Client: A lone histidine sits in a loop among the lysines and arginines of this site on small ribosomal subunit protein bS20, from Bacillota. The target sequence is: MANIKSAKKRIKTIDKKTARNLRVKNHVSEAEKAFLAAVNTGDVAEAEQAFKAAEKKLMQAAAKGTYHKNTVSRTVSRLAKRLNSLKENN

The binder is a nanobody, starting as: DVQLVESGGGLVQPGGSLRLSCVASGFVFDLHDMGWVRQAPGKGLEWVSEIYDDGTAYYADSVKGRFAISRDNAKNTLYLQMNRLKPEDTAVYYCARGELREGFIDYAGQGTQVTVSS

A model of the two together, with the target as the first chain:
Amino acid sequence: MANIKSAKKRIKTIDKKTARNLRVKNHVSEAEKAFLAAVNTGDVAEAEQAFKAAEKKLMQAAAKGTYHKNTVSRTVSRLAKRLNSLKENN
Amino acid sequence: DVQLVESGGGLVQPGGSLRLSCVASGFVFDLHDMGWVRQAPGKGLEWVSEIYDDGTAYYADSVKGRFAISRDNAKNTLYLQMNRLKPEDTAVYYCARGELREGFIDYAGQGTQVTVSS
Repeated sequence: MANIKSAKKRIKTIDKKTARNLRVKNHVSEAEKAFLAAVNTGDVAEAEQAFKAAEKKLMQAAAKGTYHKNTVSRTVSRLAKRLNSLKENN
Repeated sequence: DVQLVESGGGLVQPGGSLRLSCVASGFVFDLHDMGWVRQAPGKGLEWVSEIYDDGTAYYADSVKGRFAISRDNAKNTLYLQMNRLKPEDTAVYYCARGELREGFIDYAGQGTQVTVSS
């Protein structure tokens, strides 16, 4: 926990830099919303396609440093759990 | 548009309690980790607490045992129960989405002032 002061400084710096990455954030958000919409319709094929698109956008965001790699890993895992639940119920 | 709107701050005596709330909109709330960071007068941001989608919670050492973070995913709302407040807890508290313990903030609100004073 010795990193809290260093983490505070990086939070400010990263926030300024990520303002330039708004387009990347918006593309990820749109892909996540499209996936949720597909799951809510119950269409497994559409949901699978939307999942692959969202995963790709998330991985690209991690590679660019827009999102932390751990954030992306957990988000992809959460999307996959939703997709698997849809498949089990259909 | 992403919005995080904090409320519940105020003036309280040492030893008192406050409950902060944060209403989120513009993103799929239950896919994301949420948390609280704070900024004391003249200081930088300090991580306070983080909570995963499933309710698993983490706390800075300075607040463990006194603060309790929670979320209601159905209401898109994040909470921070603050007990046994101390003068050093005086800060603007920000609701945030991100990998907060690692210093990554995706989004943050405008903050709510908490003042602990005799």

How do they meet?

Consultant: Every structure and binding effect here is computed, and none is measured. Numbering runs sequentially along each chain, with no antibody scheme. The binder's Asp30, Asp33, Asp53 and Glu99 form salt bridges along a target helix carrying Arg74, Arg78 and Arg82. Its third binding loop, CDR3, lies against the target's Tyr67 and that histidine, His68.

Client: The first design changes aspartate 30 to tryptophan and leucine 31 to arginine. Asp30 pairs with target Arg82, while Leu31 rests against target Glu32 and Leu79 and makes a backbone hydrogen bond to Arg78. Do these mutations render the binder less effective?

Consultant: Yes, far less effective in the prediction, with no reliable placement on the target. Losing an acid and adding a positive charge beside arginines could both hurt, but their effects can't be separated.

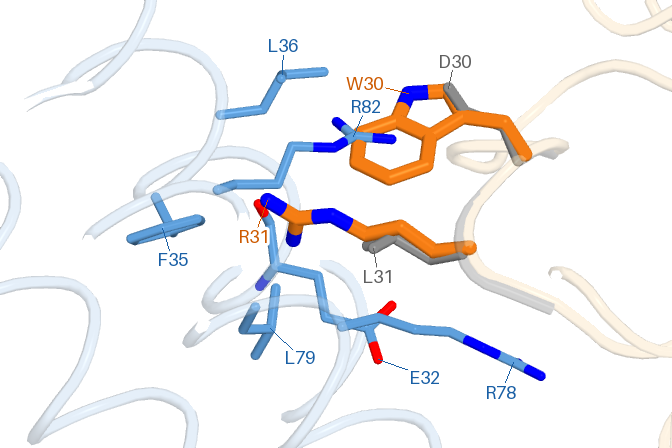
Aspartate 30 to tryptophan and leucine 31 to arginine are laid onto the earlier pose, with old side chains gray, new ones orange, and target residues including Glu32, Leu79 and Arg82 blue. Each close-up shows one of several predicted models, with close polar atoms joined by dashes; the text follows the consensus of the predictions, so the two can differ.

Client: Binder Tyr52 leans on target Arg74. What's the likely effect of changing tyrosine 52 to leucine?

Consultant: Likely a loss in binding. Leucine finds no lasting partner, although binder Gly26 gains a backbone hydrogen bond to target Ser29, and Val28 reaches target Glu32 and Lys33. In this setting, those gains apparently don't make up for the ring.

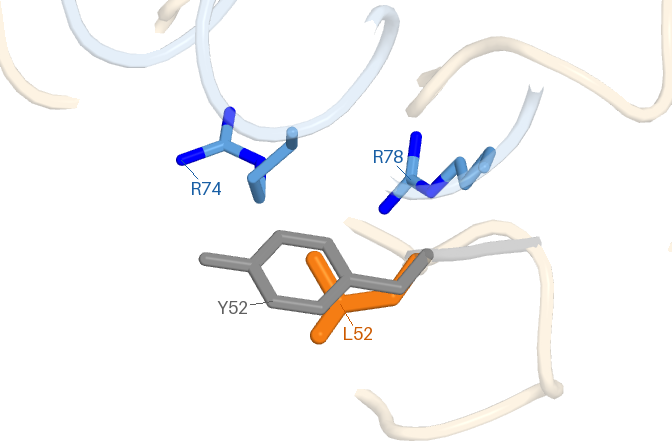
Tyrosine 52 to leucine is shown with target Arg74 and Arg78.

Client: Binder His32 hydrogen-bonds to target Glu32. How would you describe the impact of histidine 32 to glutamine, together with tyrosine 52 to glutamine at the Arg74 contact?

Consultant: Strongly negative, most likely. No dependable complex emerges. Disturbing both contacts may be too much, though neither mutation can be blamed individually.

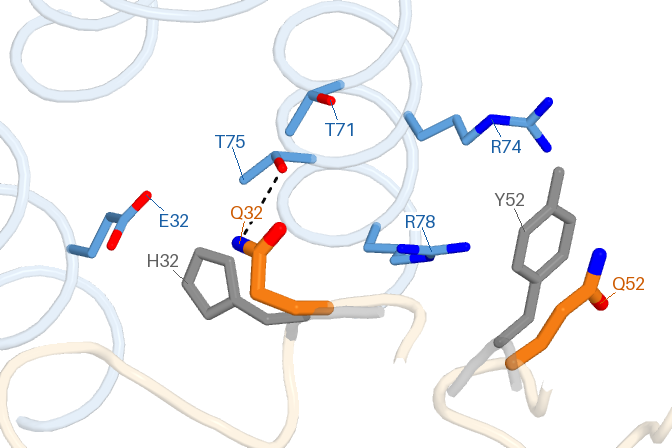
Histidine 32 to glutamine and tyrosine 52 to glutamine appear with target Glu32, Arg74 and Arg78.

Client: Binder Phe104 touches target His68, while Asp106 lies against target Tyr67 and makes a backbone hydrogen bond to Lys25. Do phenylalanine 104 to leucine and aspartate 106 to methionine favour or disfavour binding?

Consultant: They heavily disfavour predicted binding, and the binder's position becomes uncertain. CDR3 may need the ring, the acid or both to fit the target loop.

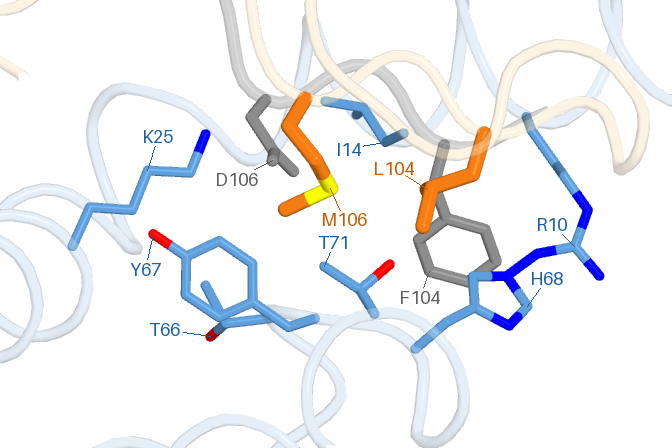
Phenylalanine 104 to leucine and aspartate 106 to methionine appear with target Lys25, Tyr67 and His68.

Client: Binder Glu102 also touches target His68. Does glutamate 102 to aspartate, with tyrosine 52 to aspartate beside Arg74, make the binder less effective?

Consultant: Yes, it is predicted to be less effective. The binder shifts, and Asp102 keeps the His68 contact and adds a hydrogen bond, while Asp52 holds nothing consistently. The loss at 52 may outweigh that new bond.

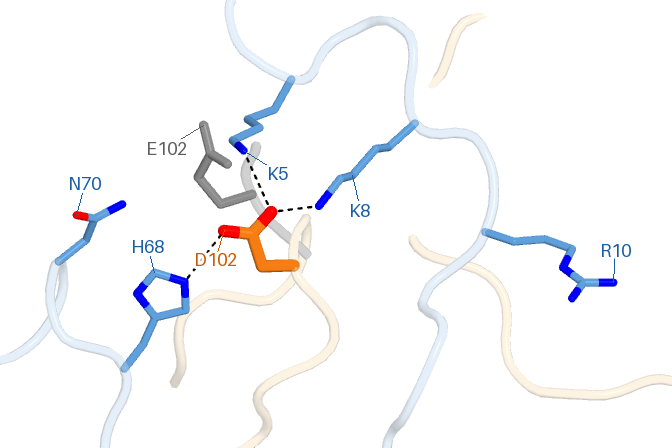
Glutamate 102 to aspartate is shown with target His68 and Asn70.

Client: What's the likely effect of phenylalanine 104 to arginine, replacing the ring that meets target His68?

Consultant: Likely a large loss in binding, with no convincing arrangement of the pair. A flexible, positive side chain is probably a poor substitute for a ring on so basic a target.

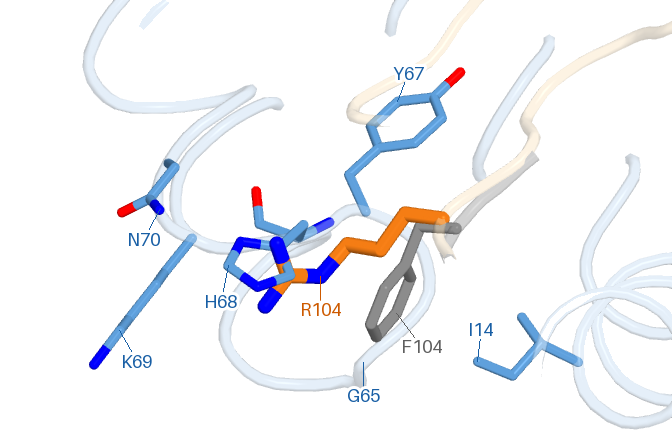
Phenylalanine 104 to arginine is laid onto the earlier pose near target Tyr67, His68 and Lys69.

Client: At the same His68 contact, how would you describe the impact of phenylalanine 104 to tyrosine?

Consultant: Negative, most likely. Tyrosine touches both Tyr67 and His68 on the target, so the contacts don't explain the loss. Its extra hydroxyl may be awkward to accommodate.

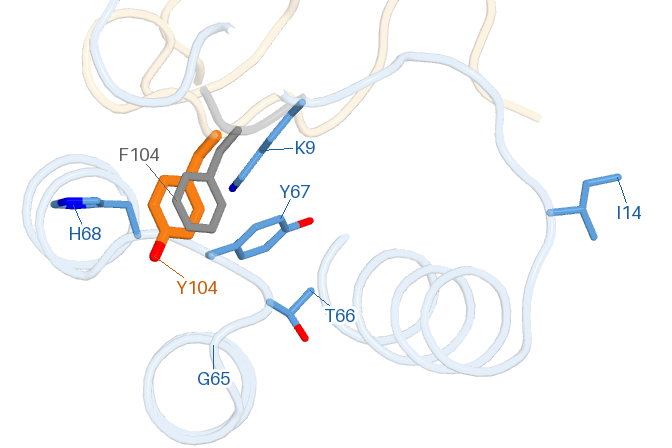
Phenylalanine 104 to tyrosine appears with target Gly65, Tyr67 and His68.

Client: Binder Ile105 has no regular contact with the target. Comment on whether isoleucine 105 to leucine favours or disfavours binding.

Consultant: It strongly disfavours modelled binding, and the nanobody can't be placed with any certainty. No lost contact accounts for that. Perhaps isoleucine's branching close to the backbone helps shape CDR3.

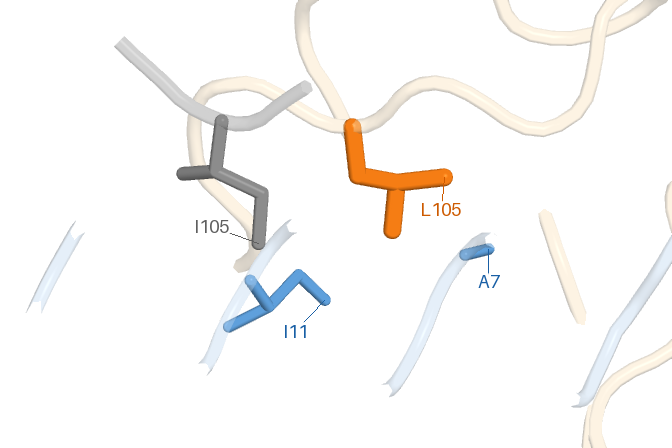
Isoleucine 105 to leucine is shown with target Ala7 and Ile11.

Client: Binder Gly103 grazes target Ala7 and Arg10, and Tyr107 rests on target Lys25. Do glycine 103 to lysine and tyrosine 107 to aspartate render the binder less effective?

Consultant: Yes, weaker binding is expected. Asp107 stays against Lys25 and adds a salt bridge, while Lys103 finds no stable partner. The binder moves, picking up target Leu22, Asn26 and Ser29, but its Tyr52 leaves Arg74 and its Glu102 leaves His68. That rearrangement may cost more than the salt bridge returns.

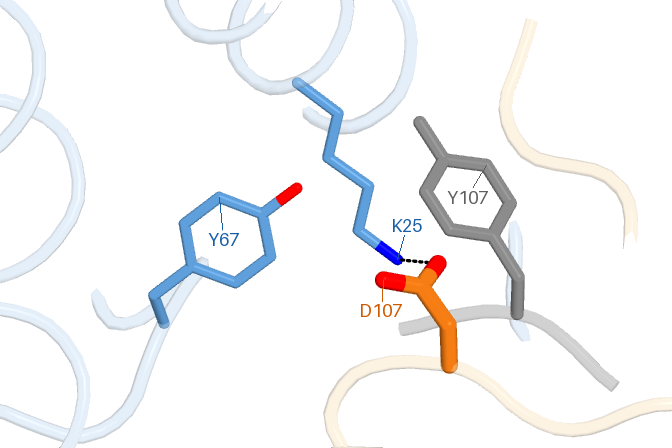
Tyrosine 107 to aspartate appears with target Lys25 and Tyr67.

Client: What's the likely effect of tyrosine 52 to glutamate, where the ring meets target Arg74?

Consultant: Likely a loss in binding. Glutamate only brushes target Arg78, though binder Val28 gains contact with target Glu32 and Lys33. The acid forms no salt bridge, which suggests that opposite charges need suitable geometry too.

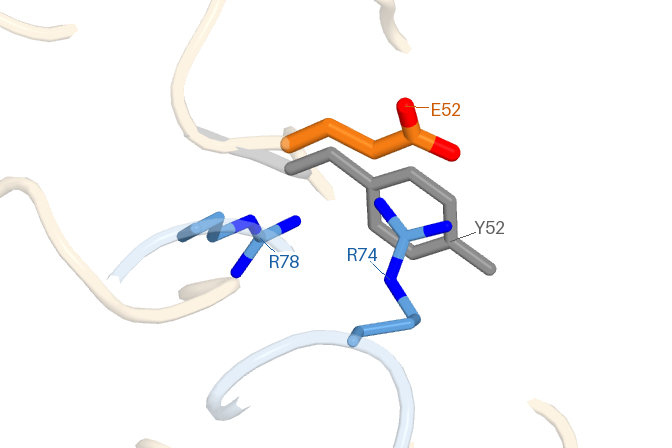
Tyrosine 52 to glutamate is shown with target Arg74 and Arg78.

Client: How would you describe the impact of glutamate 102 to tyrosine, at its contact with target His68?

Consultant: Negative, most likely. The binder repositions, and tyrosine leaves His68 for a glancing contact with target Asn70. The ring may be too bulky for this part of CDR3.

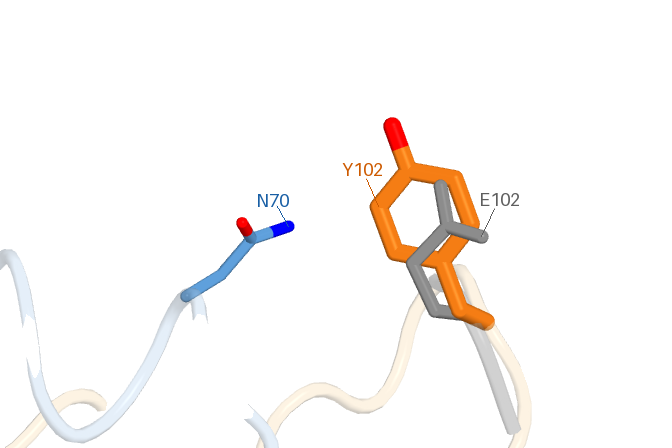
Glutamate 102 to tyrosine appears near target Asn70, with the old binder laid onto the new pose.

Client: Again at that His68 contact, does glutamate 102 to serine favour or disfavour binding?

Consultant: It favours predicted binding, and this design becomes the parent sequence. The binder shifts and serine scarcely reaches His68, so its own contacts don't explain the gain. A small side chain may let the loop settle better.

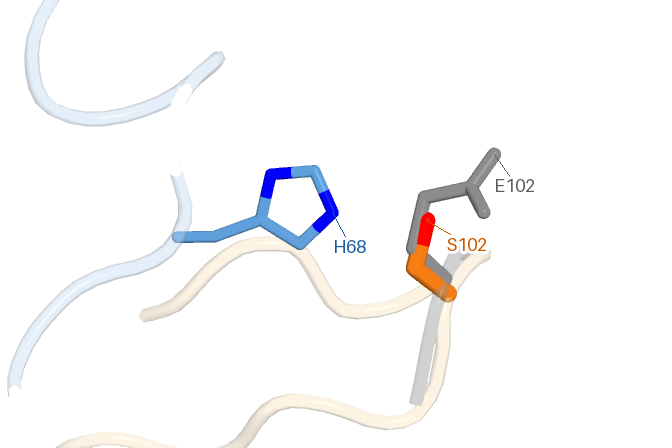
Glutamate 102 to serine appears near target His68, with the old binder laid onto the new pose.

Client: In this parent, Asp30 pairs with target Arg82, and Asp33 with target Arg74 and Arg78. Do aspartate 30 to tyrosine and aspartate 33 to tyrosine make the binder less effective?

Consultant: Yes, much less effective as computed, with no trustworthy docking. The probable reason is that neutral rings can't replace those salt bridges, though which acid matters more is unresolved.

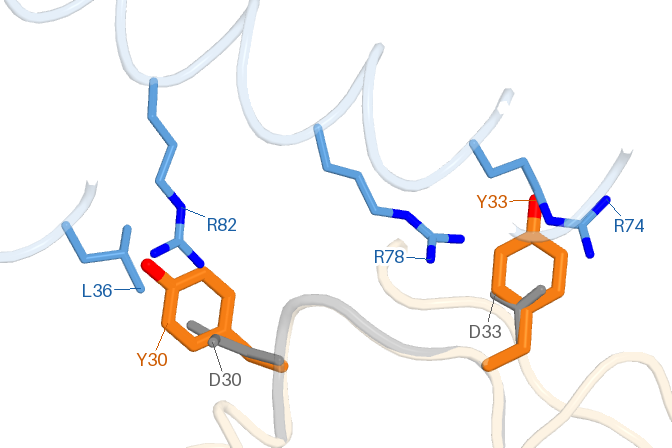
Aspartate 30 to tyrosine and aspartate 33 to tyrosine are laid onto the earlier pose by target Arg74, Arg78 and Arg82.

Client: Binder His32 now only skims target Glu32, Thr75 and Arg78, while Phe104 lies against target Thr66, Tyr67 and His68. What's the likely effect of histidine 32 to tyrosine with phenylalanine 104 to histidine?

Consultant: Likely a gain in binding, and both join Ser102 in the parent sequence. In a shifted pose, Tyr32 hydrogen-bonds to target Glu32 and nestles against it, Thr71 and Thr75. His104 keeps a ring against Tyr67 and His68. Tyrosine's longer reach plausibly helps, but either mutation could be responsible.

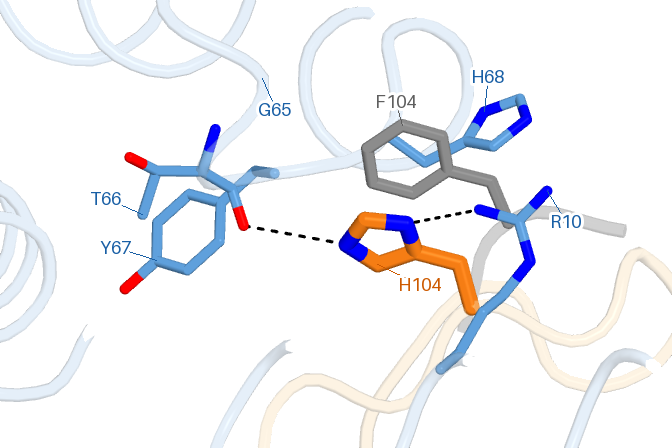
Phenylalanine 104 to histidine is shown with target Gly65, Thr66, Tyr67 and His68.

Client: Binder Asp30 still pairs with target Arg82, and Tyr52 still meets target Arg74. How would you describe the impact of aspartate 30 to threonine with tyrosine 52 to aspartate?

Consultant: Very negative, most likely. The complex is no longer well defined. Threonine can't form the salt bridge, and an acid at 52 apparently doesn't compensate.

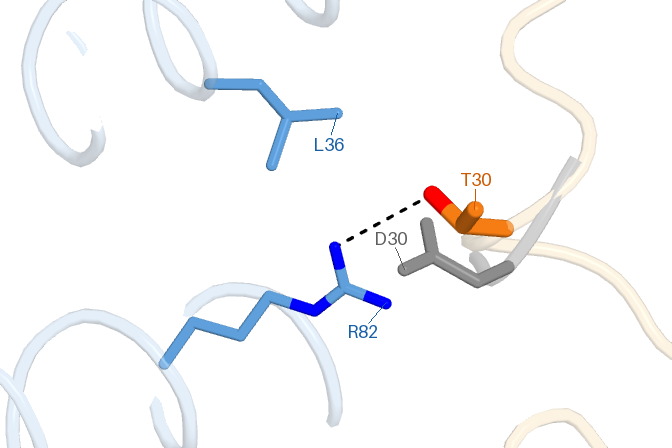
Aspartate 30 to threonine appears with target Leu36 and Arg82.

Client: Binder Gly103 now has no consistent partner, while Asp106 keeps its contacts with target Lys25 and Tyr67. Comment on whether glycine 103 to alanine with aspartate 106 to asparagine favours or disfavours binding.

Consultant: The pair sharply disfavours predicted binding, leaving no credible bound position. Both changes are small, so the loop may depend on glycine's backbone freedom, aspartate's charge or both.

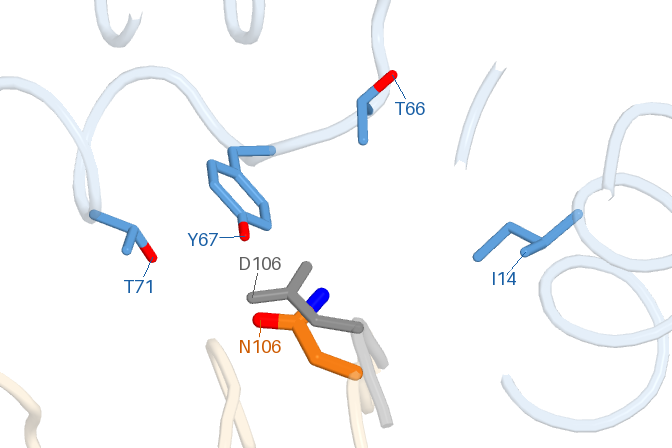
Aspartate 106 to asparagine is shown with target Thr66, Tyr67 and Thr71.

Client: Binder Phe27 makes no sustained target contact, and Tyr52 rests on target Arg74. Do phenylalanine 27 to leucine and tyrosine 52 to glutamine render the binder less effective?

Consultant: No, it is predicted to be more effective, and both enter the parent sequence. Leu27 also lacks a partner, and Gln52 just grazes target Arg78. The binder shifts, so that Val28 trades target Leu36 for Lys33 and Leu31 takes up Leu36. The mutated residues' contacts don't explain the gain, which may come from reseating the first binding loop.

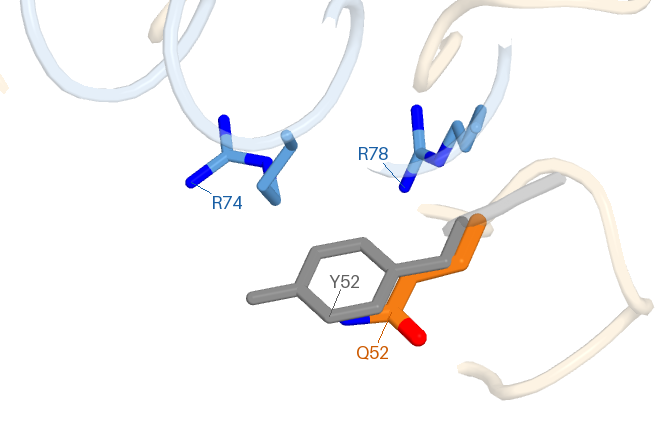
Tyrosine 52 to glutamine appears with target Arg74 and Arg78.

Client: Binder Leu31 now lies against target Leu36 and Leu79, keeping its backbone bond to Arg78, and Gly103 remains unengaged. What's the likely effect of leucine 31 to tyrosine with glycine 103 to tryptophan?

Consultant: Likely a large loss in binding, with no clear way for the two to fit. Tyrosine may crowd the leucine patch, or tryptophan may distort CDR3.

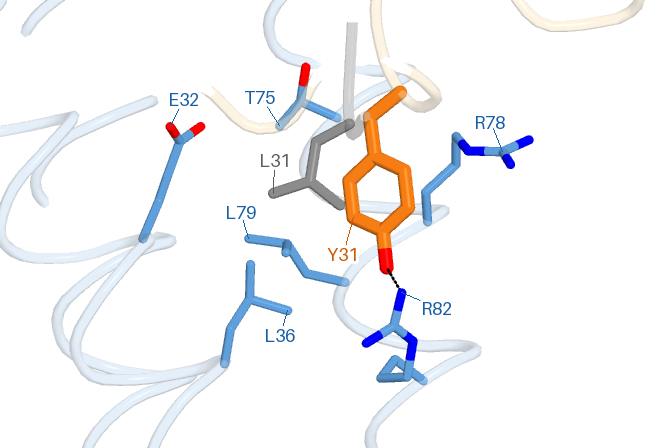
Leucine 31 to tyrosine is shown with target Leu36, Arg78 and Leu79.

Client: Which design is best overall?

Consultant: The one combining phenylalanine 27 to leucine, histidine 32 to tyrosine, tyrosine 52 to glutamine, glutamate 102 to serine and phenylalanine 104 to histidine. Its predicted binding is far better than the starting design's, and its interface is modelled with confidence. Its sequence is: DVQLVESGGGLVQPGGSLRLSCVASGLVFDLYDMGWVRQAPGKGLEWVSEIQDDGTAYYADSVKGRFAISRDNAKNTLYLQMNRLKPEDTAVYYCARGELRSGHIDYAGQGTQVTVSS

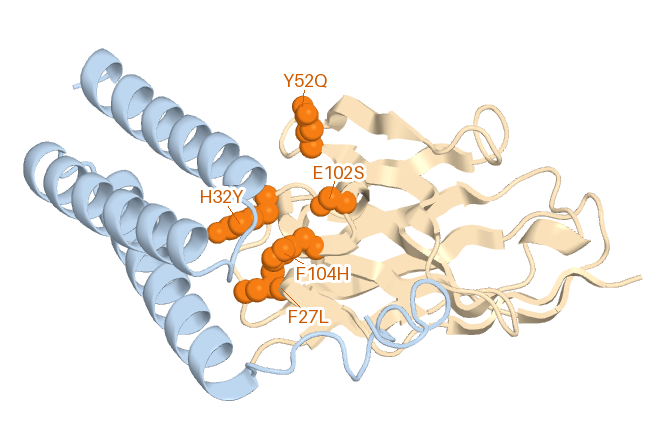
The whole final complex is shown with the target pale blue, the binder pale orange and the side chains that differ from the start as orange spheres.

Client: So what does this target want from a binder?

Consultant: The predictions favour acids placed to meet its arginines: binder Asp30 at Arg82, Asp33 at Arg74 and Arg78, Asp53 at Arg78, and Glu99 at Arg74. Beside them, they favour Leu31 against target Leu36 and Leu79, and Tyr32 reaching target Glu32, Thr71 and Thr75.

In CDR3, they favour a small serine at 102 and a compact ring at 104, where histidine meets target Tyr67 and His68 and hydrogen-bonds to the Gly65 backbone. Binder Arg97, Asp106 and Tyr107 hold the target's Tyr67 and Lys25 between them. Ile105 is best kept despite its lack of contacts, as are Gly103 and Asp106, though the evidence for those two comes only from paired mutations.

They disfavour designs that remove the acids at 30 and 33, add positive charge, or put tyrosine at 102 or 104. They also disfavour leucine or an acid at 52, even with arginines nearby. Glutamine there appears in both a losing and a winning pair, so it has to be judged with the mutations that accompany it.